A minibinder for the putative HTH-type transcriptional regulator YusO

Our target is YusO from Janthinobacterium, with this sequence: MALQNMRVVMRAAQRHSAQIEKQCGVSGAQLWVMQELLERPGLRMGELAGKMSIHQTTASNLVDALVKKSYVRKARDQPDQRVVTLTLTLEGQAVIAGAPQPARGLLPSALSQLDAASLARLNQGLSALLAVIAPDDRQAGMQPFPFTM

We start from this binder: NNDDDAEAFLLLLKMLLVYLEPLFKADKKAAKKLKKAGGGDVDGASDATKAKIIASVSKKATKKYKKDNASSISTKIVEKAFALFLSILYQN

Here is the predicted structure of the unmutated complex.
């Protein structure tokens, strides 16, 4: 049952990502960046990476791909010229307006909709699985998933 | 080893949450090869044939991932993450 549930979840995420790519021409992760910038224009790279709970290098790669597509713009319009902020272009806004939902990806959006008890049970199950996979892990606990969306 | 397996599992989870495209492309390639080997059915191939195809696709997907992402994560960990993903989808 657990393995089949994982397959079902993985297949659902793949179908949603394929729909985004077909309809919008961007990856699901790229669309998530666009949604964050739609809601909070002017984020710095570190702030974007924090909101998505990813490394800044991953965020930078996603942003650079969107800049090449002219959907995101890097700007230095703050008093401190060393500050680079990220904004969604008009072309980018048009793309996300027509995008299939959820724009933050199927799994992150679904996790954000779970109540706290359900999320805790999921985290306990994942932690138990990690302990079986790596029983020599000397840490007292697992790092929690970044499920704040 | 077990630490590598845990790191690969965590990488797979991060890819599923954030960066699914490499997994999706690897799945499409594996499905095509498995269908040919199984007489038109992805489930028709023997377990040994499935393992060989999964290993081959995982290696190729890892090469592309490392090229596209300039990742500091070891080739071994990335390959294990792809293999784990495909094994979950195609093996019992």
């Amino acid at each position: 049952m657990a393995l089949q549930n994982m397959r079902v979840v993985m297949r659902a995420a793949q179908r949603h990502s394929a729909q985004i790519e077909k309809q919008c021409g961007v990856s699901g992760a790229q669309l998530w960046v666009m949604q964050e910038l739609l809601e909070r224009p002017g984020l710095r790279m570190g702030e974007l990476a924090g909101k998505m709970s990813i490394h800044q290098t991953t965020a930078s790669n996603l942003v650079d791909a969107l800049v090449k597509k002219s959907y995101v713009r890097k700007a230095r319009d703050q008093p401190d010229q060393r500050v680079v902020t990220l904004t969604l272009t008009l072309e980018g806004q048009a793309v996300i307006a027509g995008a299939p939902q959820p724009a933050r990806g199927l799994l992150p959006s679904a996790l954000s909709q779970l109540d706290a008890a359900s999320l805790a049970r999921l985290n306990q199950g994942l932690s138990a699985l990690l302990a079986v996979i790596a029983p020599d892990d000397r840490q007292a606990g697992m790092q929690p998933f970044p499920f704040t969306m | 080893n077990n630490d590598d397996d845990a790191e690969a599992f965590l990488l797979l989870l991060k890819m599923l949450l954030v960066y699914l495209e490499p997994l999706f492309k690897a799945d499409k390639k594996a499905a095509k090869k498995l269908k040919k080997a199984g007489g038109g059915d992805v489930d028709g191939a023997s377990d040994a044939t499935k393992a060989k195809i999964i290993a081959s696709v995982s290696k190729k997907a890892t090469k592309k991932y490392k090229k596209d992402n300039a990742s500091s994560i070891s080739t071994k960990i990335v390959e294990k993450a792809f293999a784990l993903f495909l094994s979950i989808l195609y093996q019992n």

Every structure and effect we discuss is a computer prediction, not a measurement.

1. We begin with E7->A/L12->F/Y19->Q on the binder. In helix 1, E7 has no steady contact and L12 grazes target M10, while Y19, in the following loop, rests on target L62. Our calculations indicate that these changes favor complex formation, so this becomes the current lead. F12 now lies against target M6 and M10, Q19 brushes target A29 and T58, and A7 stays clear. An aromatic ring suits flexible methionines, which may explain the gain, though we cannot divide the credit.

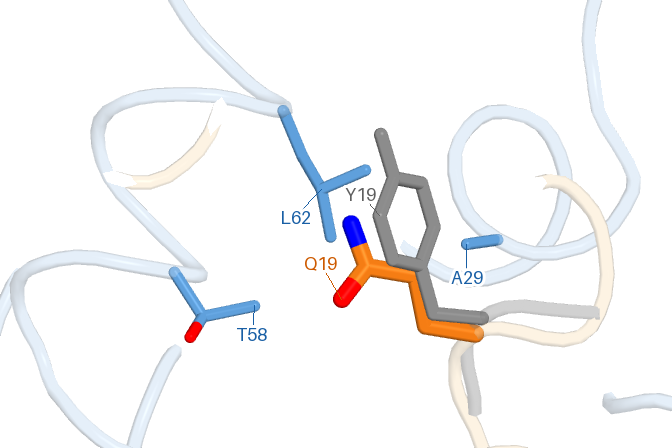
Y19->Q near target A29, T58 and L62, with the old side chain gray, the new one orange and target residues blue. Dashes in these pictures mark polar contacts in a single prediction; only those that persist from model to model count as bonds in the text.

2. Next comes A6->G/F9->W/L17->M/E21->L. Along helix 1, A6 skims target I133, A134 and D137, F9 sits among target L126, L129, L130 and I133, and L17 meets target L107 and P108. Binder E21, in helix 2, hydrogen-bonds to target S27 and the G28 and A29 backbone, close to the like-charged target E21. With these changes, affinity will probably fall sharply. No reliable placement emerges. Tryptophan may crowd the hydrophobic patch, and leucine cannot make glutamate's side-chain hydrogen bonds.

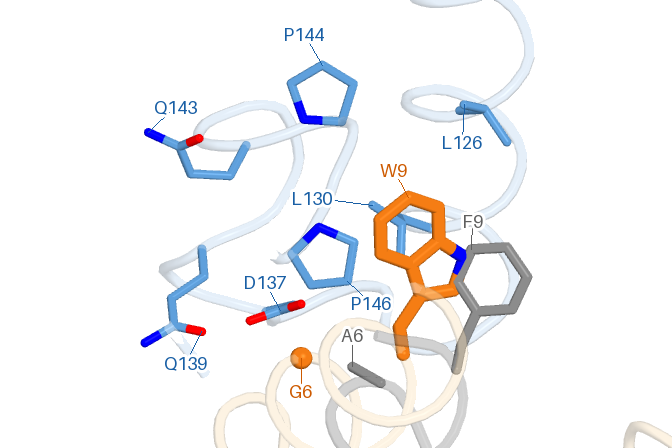
F9->W and A6->G, overlaid on the earlier pose, near target L126, L130 and D137.

3. Now consider N1->D/V18->Y/L20->P/A31->E. V18 ends helix 1 against target W32 and I54, loop residue L20 touches target A13 and Q14, and N1 and A31 have no steady partners. This variant is a keeper: it is predicted to bind far better, and becomes the current lead. Y18 keeps valine's partners and adds packing and a backbone hydrogen bond with target A29, which P20 just grazes. Binder Q19 now hydrogen-bonds to target Q14 and S17 and rests on target G28, although binder E21 loses its bond to G28. Perhaps the larger ring and the rigid proline together seat this loop.

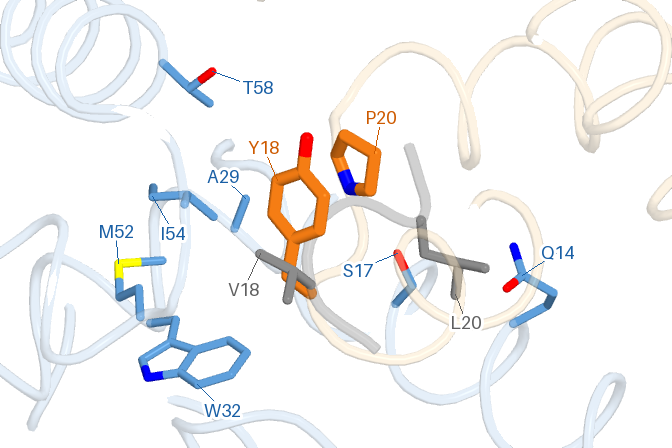
V18->Y and L20->P among target Q14, S17, A29, W32 and I54.

4. K29->L/S46->D/V78->I alters helix 2, a loop and helix 4, at positions with no steady target contact. For this mutant, predicted binding is diminished, so we keep the current lead. The new side chains stay clear too, yet binder Y18 loses target I54 and its A29 bond, and Q19 its bond to target Q14, despite new contacts along helix 1. The effect seems indirect, and the contacts do not reveal its cause.

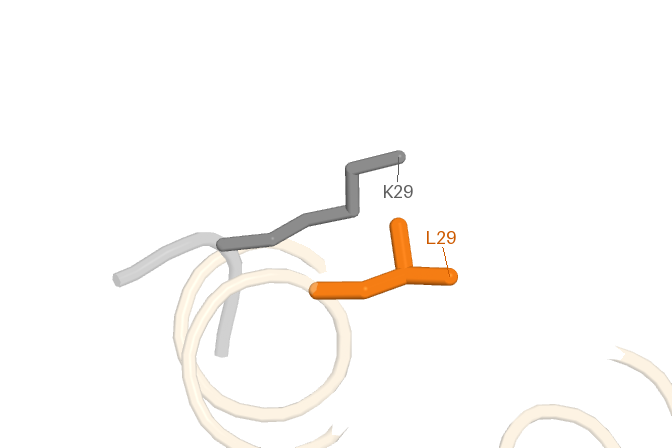
K29->L, with no target residue close enough to draw.

5. We turn to F12->I/K14->R/A70->S/Q91->E. In helix 1, F12 covers target M6 and M10, and K14 leans on target P146. Among the loop residues, A70 grazes target T57 and Q91 makes a backbone hydrogen bond with target R7. Assuming the binder acquires these changes, the complex is expected to be less stable. R14 bonds to the backbone of target S53, but I12 has no steady contact, and E91 and S70 only skim the surface. Isoleucine, like the original leucine, may lack the reach to cover both methionines.

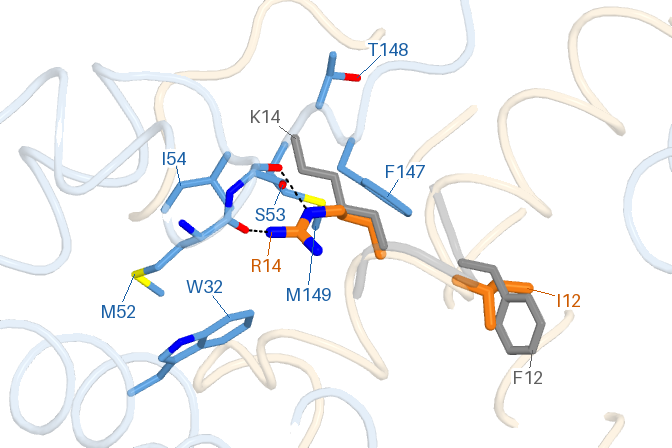
K14->R and F12->I, with target W32, M52, S53 and I54.

6. In L10->M/K14->Q/E21->N/L89->P, the outgoing L10 touches target L130, K14 touches target P146, and binder E21 brushes target E21 and S27. L89, in helix 4, lies on target M10 and R11, with a backbone hydrogen bond to R11. This variant's predicted binding is far weaker than that of the current lead. The model cannot place it confidently. Proline lacks a backbone NH and may distort helix 4, though any of the changes could contribute.

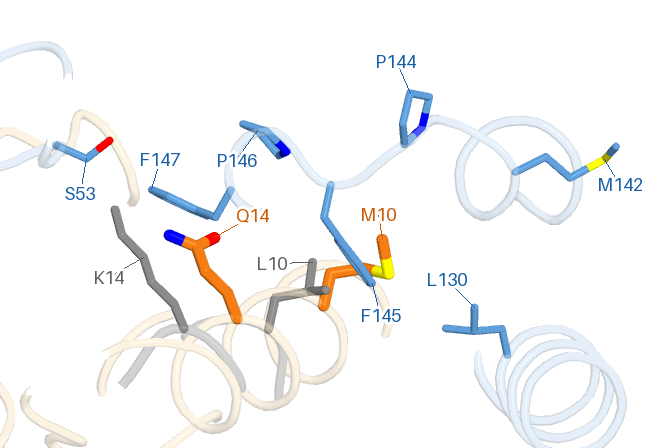
L10->M and K14->Q near target S53, L130 and P146.

7. Take L10->V/K14->F/F24->H/L89->A. L10 and K14 contact target L130 and P146 respectively, L89 contacts target M10 and R11, and F24, in helix 2, lies across target A18 and E21. Our calculations indicate that this combination strongly disfavors complex formation. No dependable pose appears. Valine and alanine are smaller than leucine and histidine is more polar than phenylalanine, so hydrophobic contact may thin in several places at once.

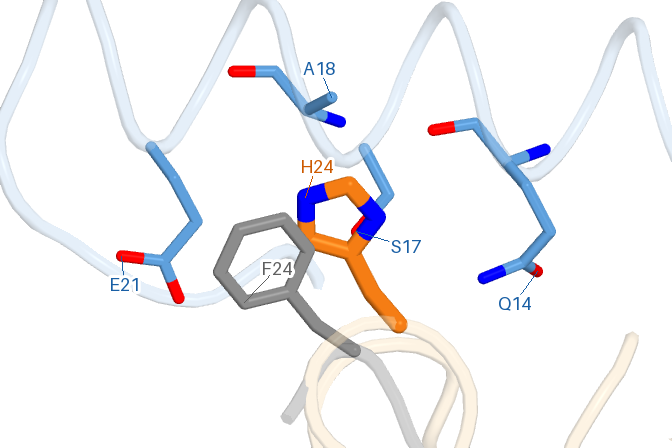
F24->H, overlaid on the earlier pose, beside target Q14, S17, A18 and E21.

8. With F24->M/D68->E/F85->K we replace F24 on target A18 and E21, D68 of helix 3 with its backbone bond to target N61, and F85 of helix 4 on target M10 and Q14. Here affinity will probably drop steeply. E68 keeps the bond, but M24 loses A18 and K85 loses Q14. Binder Q19 and D27 also lose their hydrogen bonds to Q14, and a new salt bridge from binder K28 to target E21 does not compensate. The flat rings may support this region better than flexible chains do.

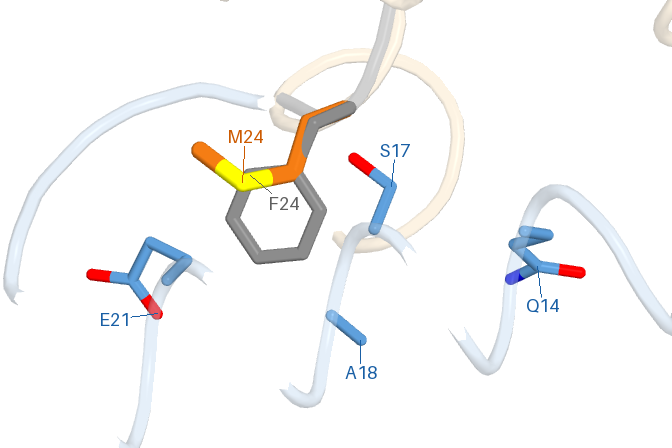
F24->M beside target Q14, S17, A18 and E21.

9. Our next design is N2->F/L13->A/L23->Y/D68->Y. In helix 1, N2 rests on target A134 and L13 has no steady partner. L23, in helix 2, grazes target Q14, and D68 bonds to target N61. This one we drop, as it is predicted to bind far worse. The binder shifts: Y68 meets target H55 and T58, F2 and A13 make only glancing contacts, and Y23 makes no steady one. Binder F9 loses target L126 and L130, and Y18 its bond to target A29. Added bulk may force the move, or trimming L13 may loosen the binder's fold.

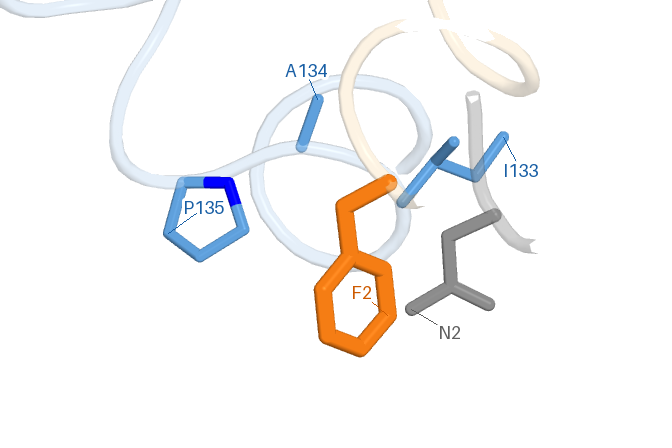
N2->F near target I133, A134 and P135.

10. Now we try D3->E/Q19->M/F24->L/N69->Q. D3 has no steady contact, Q19 hydrogen-bonds to target Q14, S17 and the A29 backbone, F24 covers target A18 and E21, and N69, in helix 3, hydrogen-bonds to target T58. The mutant's computed binding is greatly diminished. M19 lies on target A13, Q14 and S17 without hydrogen bonds, L24 moves to Q14 and S17, Q69 barely reaches T58, and E3 approaches the like-charged target D137. Packing alone appears a poor substitute for well-placed amides.

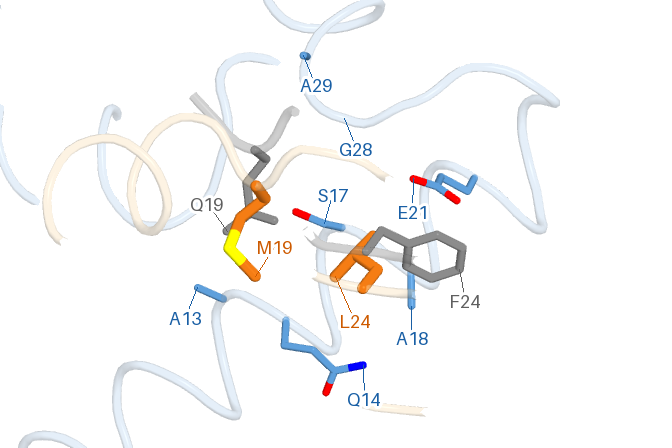
Q19->M and F24->L among target A13, Q14, S17, A18 and E21.

11. F12->L/E21->T/L89->T replaces F12 on target M6 and M10, binder E21 at the edge of target E21 and S27, and L89 on target M10 and R11. Assuming these changes, we expect a much less stable complex. The binder's position becomes uncertain. Since the starting design has a pose with L12, suspicion falls more on the threonines, which are short, polar and poor helix formers.

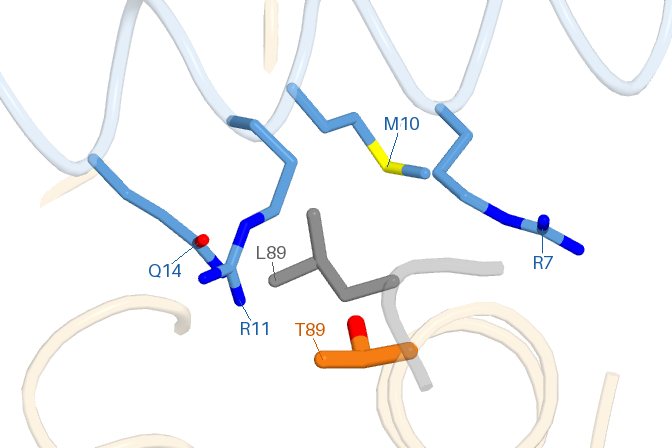
L89->T beside target R7, M10, R11 and Q14.

12. Consider N69->Q/F85->L/I88->S. N69 bonds to target T58, F85 covers target M10 and Q14, and I88, in helix 4, nestles among target L3, M6, R7 and M10. Binding of this variant is modelled as far weaker than that of the current lead. We get no trustworthy placement. Q69 and L85 need not act alone, but a small, polar serine looks especially ill suited to this largely hydrophobic patch.

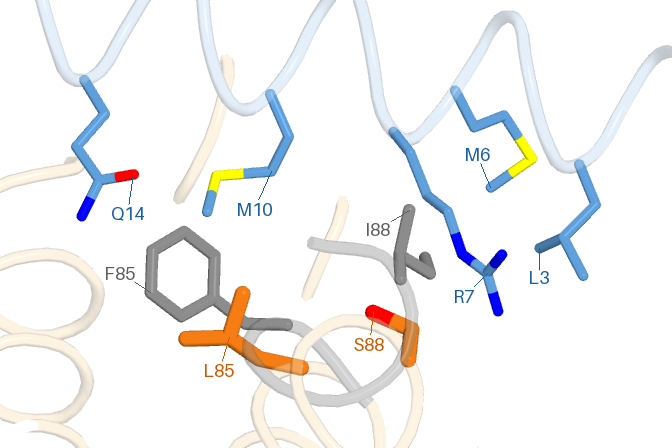
I88->S and F85->L among target L3, M6, R7, M10 and Q14.

13. In L10->W/F24->T/D27->L/L89->Y, L10 starts on target L130, F24 on target A18 and E21, and L89 on target M10 and R11, while D27, in helix 2, hydrogen-bonds to target Q14. Our calculations indicate that complex formation is strongly disfavored. W10 adds target F145, and Y89 keeps leucine's contacts. T24 bonds to E21 but loses A18, L27 only leans on Q14, and binder Q19 loses its bonds to target Q14 and S17. That polar network probably matters more than the extra aromatic surface.

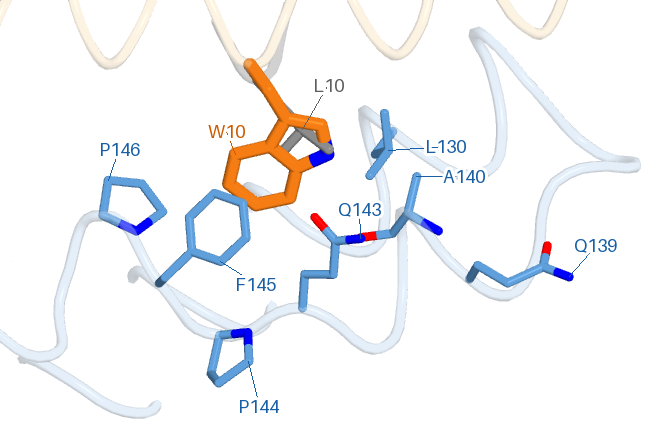
L10->W near target L130, Q143, F145 and P146.

14. We move to L17->I/F85->L/I88->V/Y90->N. L17 meets target L107 and P108. Along helix 4, F85 touches target M10 and Q14, I88 touches target L3, M6, R7 and M10, and Y90 lies on target R11. With these changes, affinity will probably decrease markedly. I17 trades L107 for target L111 and F147, L85 loses Q14, V88 loses its packing on R7, and N90 has no steady contact. Binder Q19 again loses its Q14 and S17 bonds. Even conservative trims seem to add up.

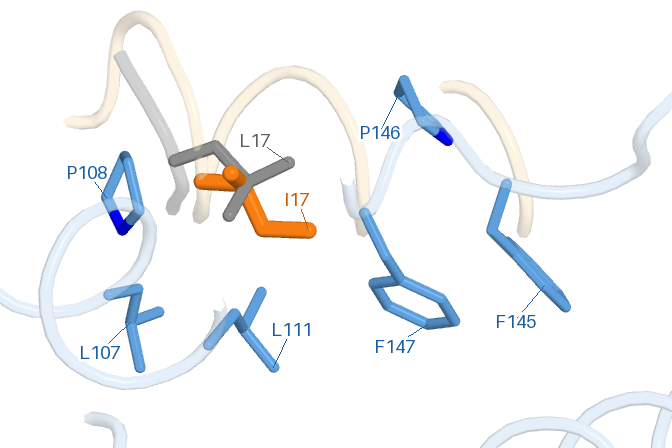
L17->I near target L107, P108, L111 and F147.

15. Here is K14->I/L16->Y/Q19->E/L89->E. K14 rests on target P146, L16 of helix 1 on target M10, and L89 on target M10 and R11, while Q19 bonds to target Q14 and S17. We set this variant aside, since it is predicted to bind far worse. No convincing pose is found. Glutamate at 19 loses the amide's ability to donate hydrogen bonds, and at 89 it brings charge to a methionine, which the nearby arginine may not offset.

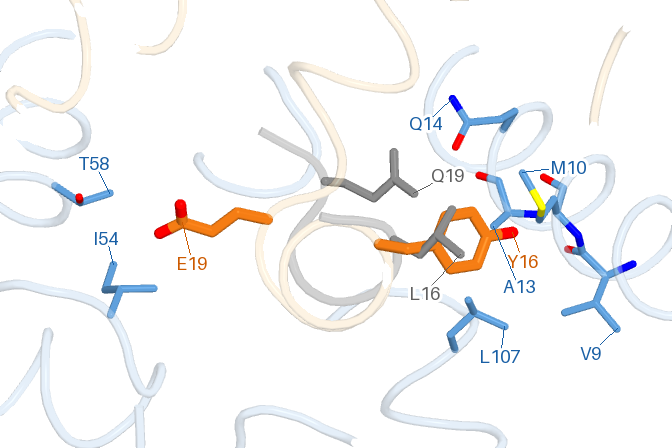
Q19->E and L16->Y, overlaid on the earlier pose, near target M10, A13 and Q14.

16. For A6->T/L10->F/F85->H, A6 skims target L130, I133 and A134, L10 touches L130, and F85 covers target M10 and Q14. Predicted binding of the mutant is much diminished. T6 gains a hydrogen bond to target D137, and F10 adds target Q143 and F145. However, H85 loses Q14, binder Q19 and D27 lose their bonds to it, and binder F9 loses target L126. As with lysine and leucine at 85, losing phenylalanine may unsettle the contacts around Q14.

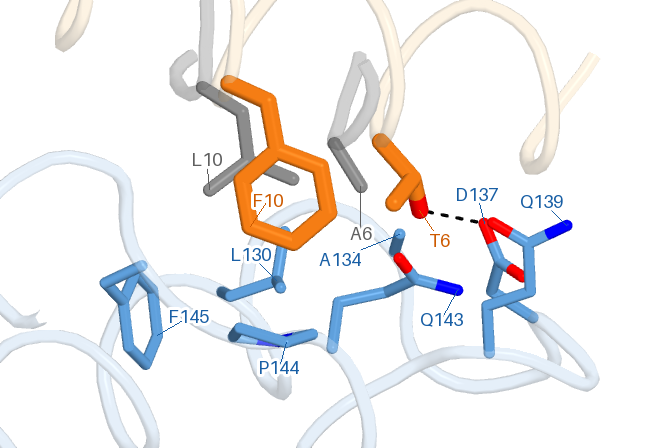
L10->F and A6->T near target L130, D137, Q143 and F145.

17. Q19->S/D27->L/K67->Q alters Q19, bonded to target Q14, S17 and A29, along with D27, also bonded to Q14, and K67 of helix 3, which grazes target N61. Assuming the binder acquires these changes, the complex is expected to be far less stable. The pose shifts, leaving S19 on target W32, L27 on Q14 without a hydrogen bond, and Q67 brushing target H55 and T58. Binder F9, L17 and Y18 each lose a contact. Serine is probably too short to anchor the loop as glutamine does.

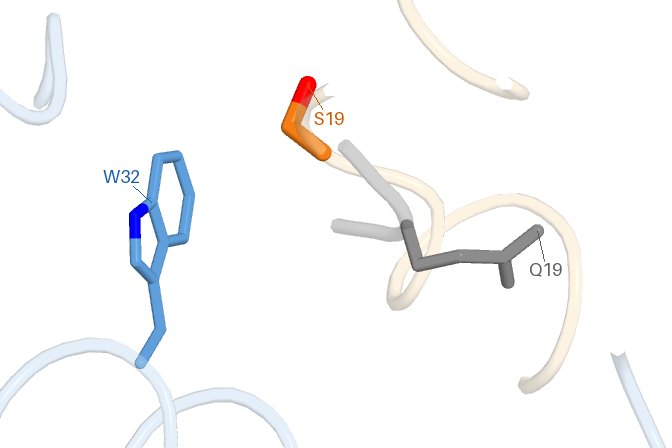
Q19->S near target W32, with the old binder overlaid on the new pose.

The best overall is design 3, which carries E7->A/L12->F/Y19->Q and N1->D/V18->Y/L20->P/A31->E. It is predicted to bind far better than the start, with a confidently modelled interface.

Its sequence is: DNDDDAAAFLLFLKMLLYQPEPLFKADKKAEKKLKKAGGGDVDGASDATKAKIIASVSKKATKKYKKDNASSISTKIVEKAFALFLSILYQN

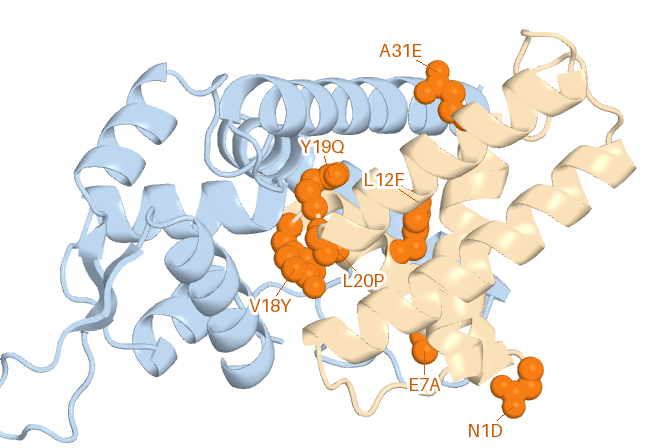
The final complex, with the target pale blue, the binder pale orange and side chains that differ from the start as orange spheres.

So what does this target want? Because the changes come in groups, each preference is an inference. The predictions favor a hydrophobic face on binder helix 1: F9 and L10 around target L130, F12 and L16 on target M10, L17 on target L107 and P108, and aromatic Y18 against target A29, W32 and I54. On helix 4 they favor full-sized hydrophobic side chains, with F85, I88 and L89 around target M10 and Y90 along target R11.

They also favor precise polar contacts: Q19, followed by P20, bonding to target Q14 and S17, D27 bonding to Q14, and N69 to target T58. Nearby, F24 supplies a flat ring over target A18 and E21.

The predictions argue against shrinking these hydrophobic residues or making them polar, replacing Q19, and adding bulk at the cost of the hydrogen bonds to target Q14. Even positions away from the target deserve care, since changing them can disturb the modelled interface.